Side-chain choices for a minibinder against a GNAT acetyltransferase

How can a small protein cover exposed hydrophobic side chains while also satisfying the charged and polar groups around them? That is the problem posed by this site on a GNAT superfamily N-acetyltransferase from Alphaproteobacteria. All structures and outcomes here are computed predictions, plausible but untested by experiment.

Target sequence: MFDSLPPFPAPAAAPPARPPAGLTLRPASPADLPFFAQIHAETRAADIAPLPWPAAQKLAFLQEQFRLQHLHYVRAFAGADFWALGHAKRGALGRLYLDRSGPEWRIIDVLLASGAQGSGTGTALLRWIQAQAGKAGAKGVALSVETGNPRARALYHRLGFVDRVSLTGTHHAMFWRP

Starting binder, 68 residues: MEKIRLLEILKRLVEEAIKEQGMPPAIGKLIFNFLANDYLSDDREESSISQEEFEEYVRGVIERFGKP

Here is the predicted structure of the unmutated complex.
């Protein structure tokens, strides 16, 4: 299923030396795609649960969304870092896609398995990214939040991200300045 | 390709499918939101995808998933 997808770009720079304690980052590979697709489907299941589709069609839609998302990310953000996120004791946790190639960094995607949610892992990772951006002299960190995800937007506000005007109006554009 | 033009294409194709092809509006909203979130959500003015490729992706999703 995922064998025909384009590969991740070669790493643009060395990974940062010290992610938050217990967490690991390594370049993502095609072998990670089934796990990322599984987490994606689990995370998005509620969006399509009300539809009168058979379970197989719901899964097919989420797999197609994942496929199109992957095509977009590797093409649009070829200079970004595509990392598999893990834990030294717990194993694979998800992914972090981070574009550090320009003066403004962008969090392209943070995807965490359900077992990692609610444990402070996401917050620790975001604070670490902010610290790395500050050390690197970046102008700040940008991200986008779906309008249907007020919990994520609230978390980003607590971390000091502020809203910006989005170009298309299809999402909440947010920015953090060191 | 300018993201504003991609947004116009996405809106037009979803609206045409609802009005002319019988796509339920709830499915149209889902398709719109997913493609917009994946392709139009970063703040760069231009995308590397061509108009023709994007239109092909949108039409393909509508054809495959646009009917219950």
């Amino acid at each position: 299923m995922f064998d025909s997808l384009p590969p991740f770009p070669a790493p643009a720079a060395a990974p940062p030396a010290r992610p938050p304690a217990g967490l690991t980052l390594r370049p993502a590979s095609p072998a990670d795609l089934p796990f990322f697709a599984q987490i994606h489907a689990e995370t998005r299941a509620a969006d399509i649960a009300p539809l009168p589709w058979p379970a197989a069609q719901k899964l097919a839609f989420l797999q197609e969304q994942f496929r199109l998302q992957h095509l977009h990310y590797v093409r649009a953000f070829a200079g970004a870092d595509f990392w598999a996120l893990g834990h030294a004791k717990r194993g694979a946790l998800g992914r972090l896609y981070l574009d550090r190639s320009g003066p403004e960094w962008r969090i392209i995607d943070v995807l965490l398995a359900s077992g990692a949610q609610g444990s402070g892992t996401g917050t620790a990772l975001l604070r670490w990214i902010q610290a790395q951006a500050g050390k690197a002299g970046a102008k700040g960190v940008a991200l986008s939040v779906e309008t249907g995800n007020p919990r994520a937007r609230a978390l980003y506000h607590r971390l000091g991200f502020v809203d910006r005007v989005s170009l298309t109006g299809t999402h909440h554009a947010m920015f953090w300045r060191p | 390709m300018e993201k504003i033009r991609l947004l116009e294409i996405l809106k037009r194709l979803v609206e045409e499918a609802i009005k002319e092809q019988g796509m339920p509006p709830a499915i149209g909203k889902l398709i719109f939101n997913f493609l917009a979130n994946d392709y139009l959500s970063d703040d760069r003015e231009e995308s590397s995808i061509s108009q023709e490729e994007f239109e092909e992706y949108v039409r393909g999703v509508i054809e495959r998933f646009g009917k219950p």

The binder's second and third helices lie against a helical face of the target, and the loop between them reaches toward target R106 and R164. Target residues are always labelled as such; all others belong to the binder. Each variant is compared with the parent, the best design so far.

1. Problem: What do F34R, S41L and F65W do together? Solution: The variant ranks far worse and is dropped. R34 forms a salt bridge with target E146 but sits near the like charge of target R44, while N37 and D38 lose hydrogen bonds. L41 keeps its backbone hydrogen bonds, and W65 covers much the same patch as F65. Repulsion is a plausible cause, though no swap is isolated.

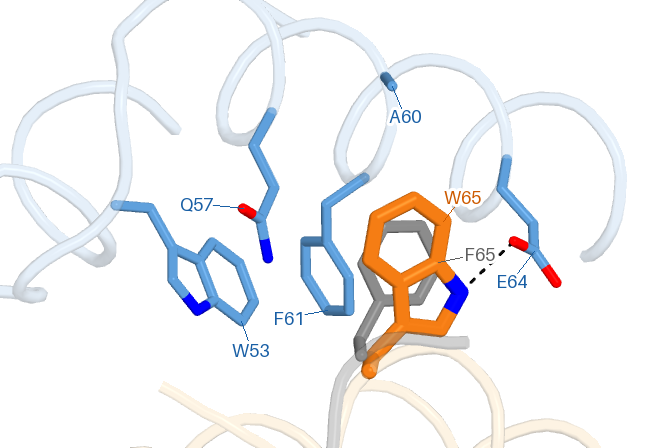
F65W, with the old side chain gray, the new one orange, and target W53, Q57, A60, F61 and E64 blue. The close-ups each come from a single predicted structure, whose polar contacts are dashed; only those that persist from model to model count as bonds in the text.

2. Problem: How does L35F, in the second helix, fare? Solution: Predicted binding is improved, and this becomes the parent. Leucine only grazes target L68, whereas phenylalanine rests against it. The ring's longer reach probably helps, although contacts also shift elsewhere, with N37 moving its hydrogen bond from target E146 to target T170.

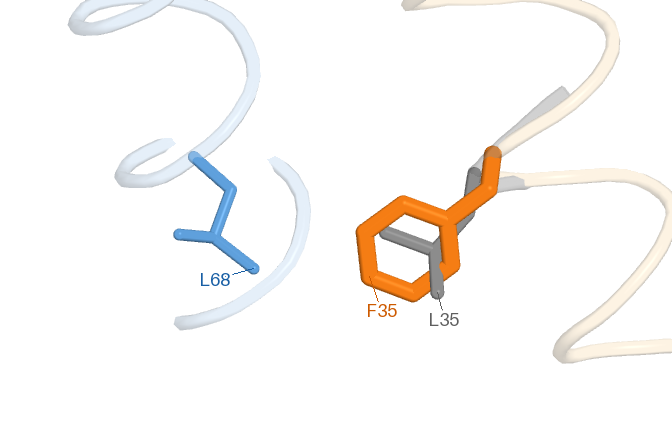
L35F beside target L68.

3. Problem: What follows from N33F on the same helix? Solution: Predicted binding is essentially unchanged, so the parent stays. Asparagine skims target T170, and phenylalanine merely skims target T147 and T170. The ring apparently finds little surface to bury.

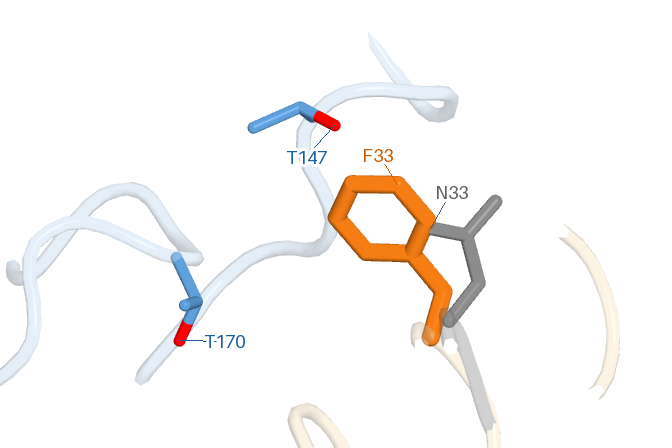
N33F with target T147 and T170.

4. Problem: Where does the combination of L30F, Y39W and K67Q rank? Solution: It ranks about level and is not kept. F30 leaves target F61 for target D47 and L51, still touching target I48. W39 trades a hydrogen bond to the backbone of target L68 for packing against that residue, and the backbone of Q67 bonds to target W53. Gains and losses may cancel.

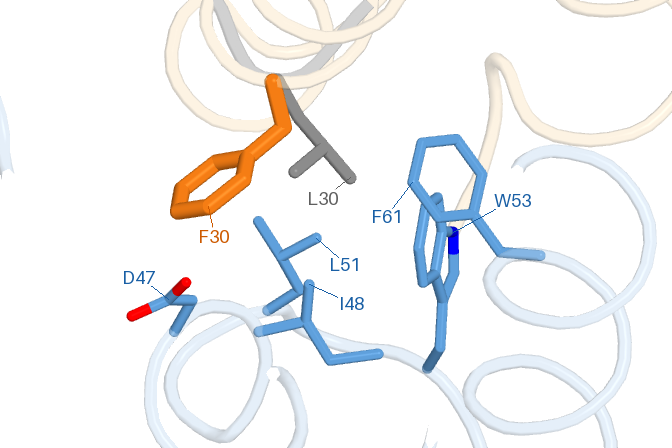
L30F among target D47, I48, L51, W53 and F61.

5. Problem: What is the effect of adding a hydroxyl through F35Y? Solution: Predicted binding is sharply reduced, and F35 stays. Either ring lies against target L68, but L7 and A36 lose their contacts with target L167 and T168, respectively. The hydroxyl may add unwelcome bulk or polarity, though the local contact does not explain so large a drop.

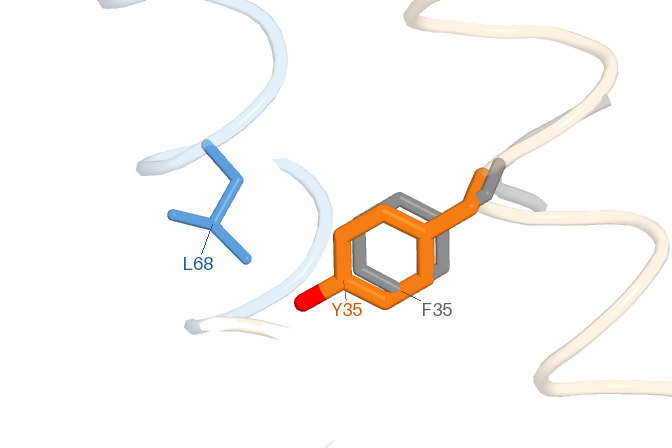
F35Y beside target L68.

6. Problem: How does F35W compare with the parent? Solution: It ranks far worse and is discarded. Tryptophan still meets target L68, but packing by L7, F32 and A36 along the target loop from L167 to T170 is lost. Tyrosine and tryptophan are both larger than phenylalanine and carry a polar group, so either property could be responsible.

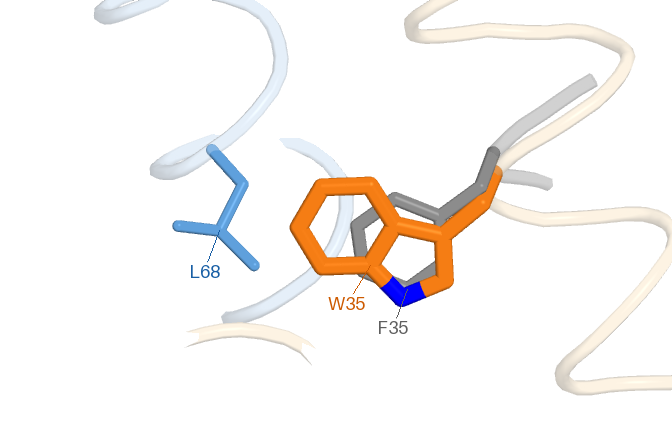
F35W beside target L68.

7. Problem: Does I27V, early in the second helix, matter? Solution: The ranking hardly moves, and I27 is retained. Both side chains touch target L51 and W53, so isoleucine's extra carbon seems dispensable.

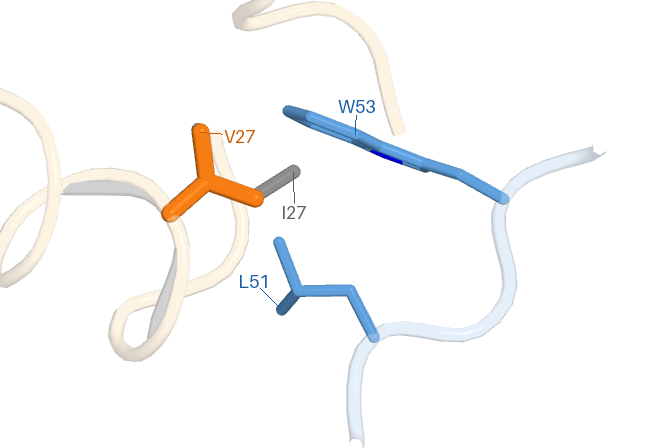
I27V with target L51 and W53.

8. Problem: What does L40F do in the binder's loop? Solution: Predicted binding stays about the same, and the parent stands. Leucine makes only glancing contacts, while F40 leans on target T168 and forms a backbone hydrogen bond to target H171. L7, F32 and A36 lose packing nearby, perhaps offsetting the gain.

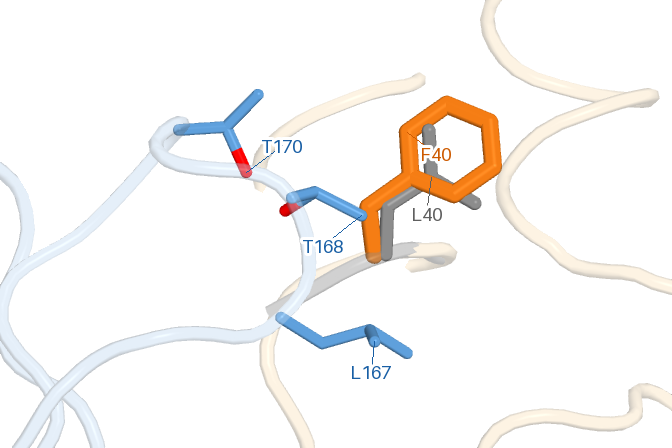
L40F with target L167, T168 and T170.

9. Problem: What comes of S48P, further along that loop? Solution: This variant ranks better and becomes the parent. Serine scarcely reaches target R75 and A76, while proline settles against both. The added nonpolar contact is a likely reason.

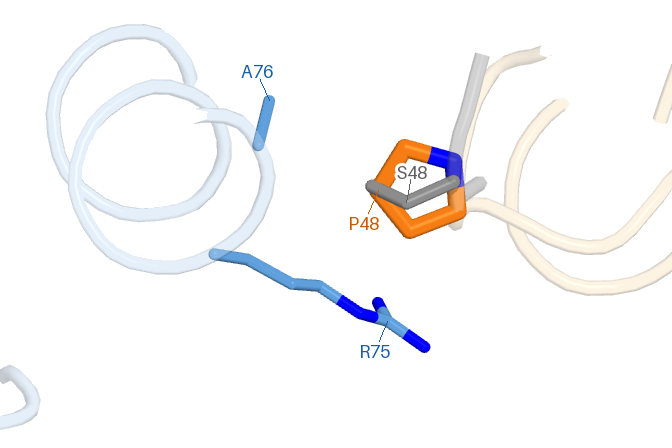
S48P with target R75 and A76.

10. Problem: How does F65M, in the third helix, affect the design? Solution: Predicted binding is reduced, so F65 remains. Phenylalanine spans target W53, Q57, A60, F61 and E64, whereas methionine holds only target A60 and F61. A broad, rigid ring appears to cover this partly aromatic patch better than a flexible chain.

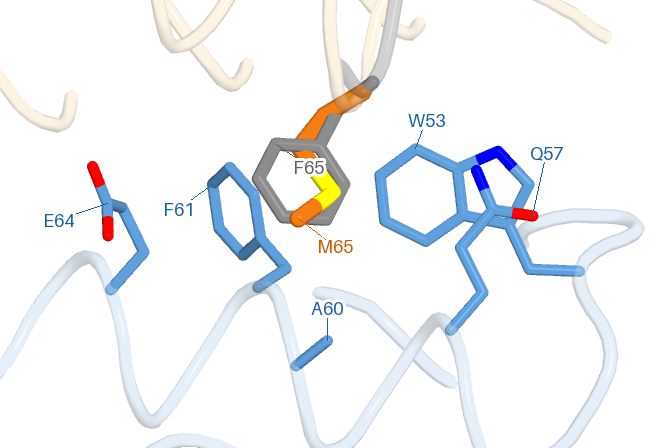
F65M with target W53, Q57, A60, F61 and E64.

11. Problem: What happens with P48V? Solution: The two designs rank about equally, and P48 is kept. Valine also nestles against target R75 and A76, with a backbone hydrogen bond to the former. This suggests that compact nonpolar packing matters more here than proline's rigidity.

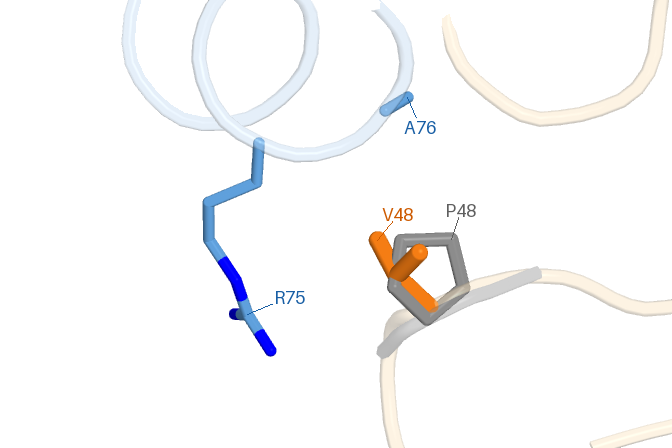
P48V with target R75 and A76.

12. Problem: What is the joint effect of Y39S, E45W and Y57L? Solution: The variant ranks worse and is set aside. S39 gives up tyrosine's packing against target L68 and H72, along with its hydrogen bond. W45 loses close contact with target L167, while L57 still touches target L68. Removing the ring at position 39 is a reasonable suspect, but the swaps cannot be separated.

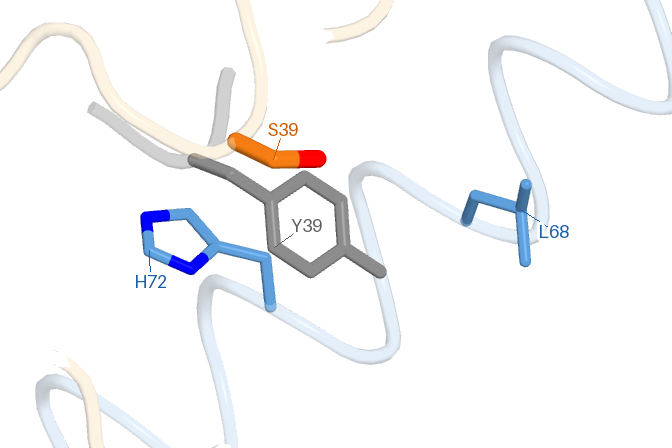
Y39S with target L68 and H72.

13. Problem: How do L30W, S41Q and F65L fare as a set? Solution: Predicted binding is greatly reduced, and none is carried forward. W30 leaves target I48 and W53, Q41 lacks serine's backbone hydrogen bonds to target S144 and H171, and L65 retains only target F61 and E64. The whole binder shifts, so any of these losses could be either cause or consequence.

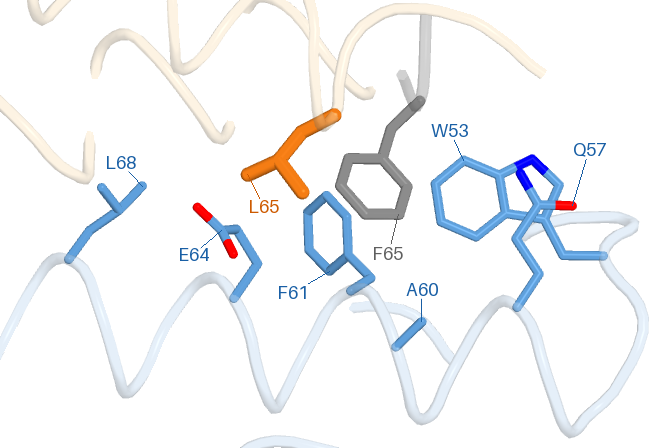
F65L with target W53, Q57, A60, F61, E64 and L68.

14. Problem: What results from L30A, F34M and D38V along the second helix? Solution: The variant ranks better, and all three swaps enter the parent. A30 keeps only target F61, which I31 now also touches. M34 retains target F61, E64 and Q65 but releases target L68. V38 preserves aspartate's contacts and adds packing against target L68 and H72. Smaller side chains and the removal of a charge may help the helix seat, though no single swap can be credited.

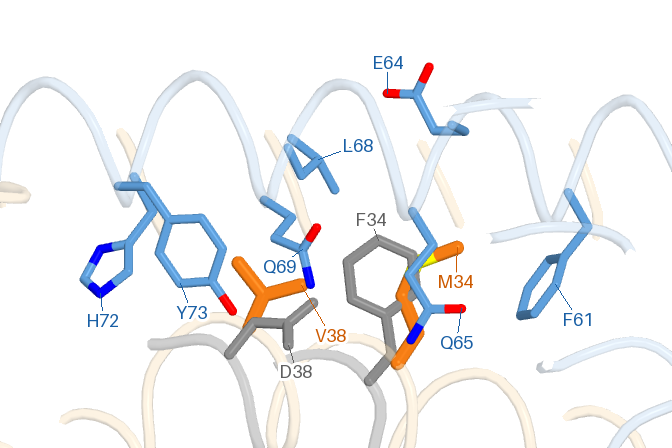
F34M and D38V with target F61, E64, Q65, L68, Q69, H72 and Y73.

15. Problem: Where do I4K, F35I and Y39F leave the design? Solution: Predicted binding is about unchanged, and the parent is kept. K4, in the first helix, loses isoleucine's contact with target T168, and I35 only brushes target L68. F39 meets target H72 as tyrosine does. The contacts do not explain why the lost packing costs so little.

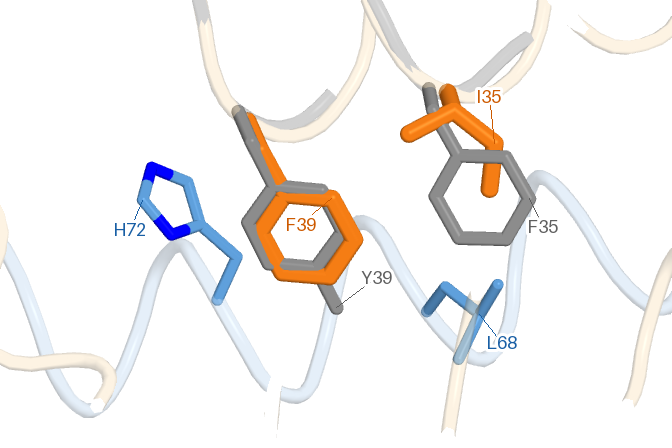
Y39F and F35I with target L68 and H72.

The best design overall is variant 14, which carries L30A, F34M, L35F, D38V and S48P. It ranks far better than the start, and its interface is modelled with confidence.

Final sequence: MEKIRLLEILKRLVEEAIKEQGMPPAIGKAIFNMFANVYLSDDREESPISQEEFEEYVRGVIERFGKP

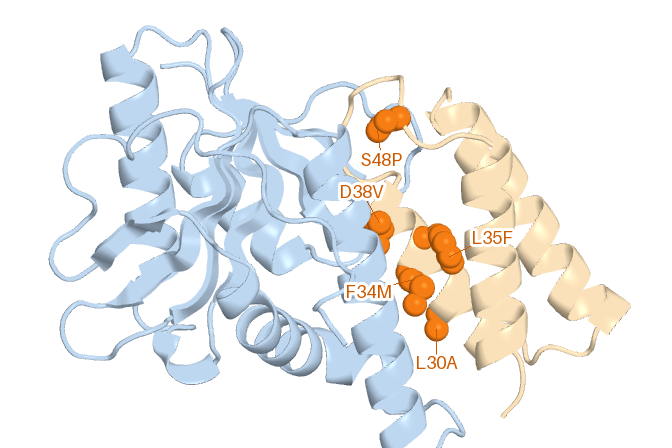
The final complex, with the target pale blue, the binder pale orange, and side chains that differ from the start as orange spheres.

The predictions favor a largely nonpolar second helix against target F61, L68 and H72, with A30, M34 and V38 working as a set and probably a ring at position 39. Phenylalanine is preferred to leucine at position 35, although isoleucine is tolerated in one combination. Position 48 suits a compact nonpolar residue, proline or valine, and position 65 suits phenylalanine across target W53 and F61. Salt bridges surround this core, though no swap tests them: D43 with target R106 and R164, E53 with target R75, and R64 with target E64.

New rings at positions 33 and 40 bring no predicted gain. The predictions argue against tyrosine or tryptophan at 35 and methionine at 65. Less certainly, because these swaps come only in combinations, they also disfavor a positive charge at 34, serine at 39 and larger side chains at 41.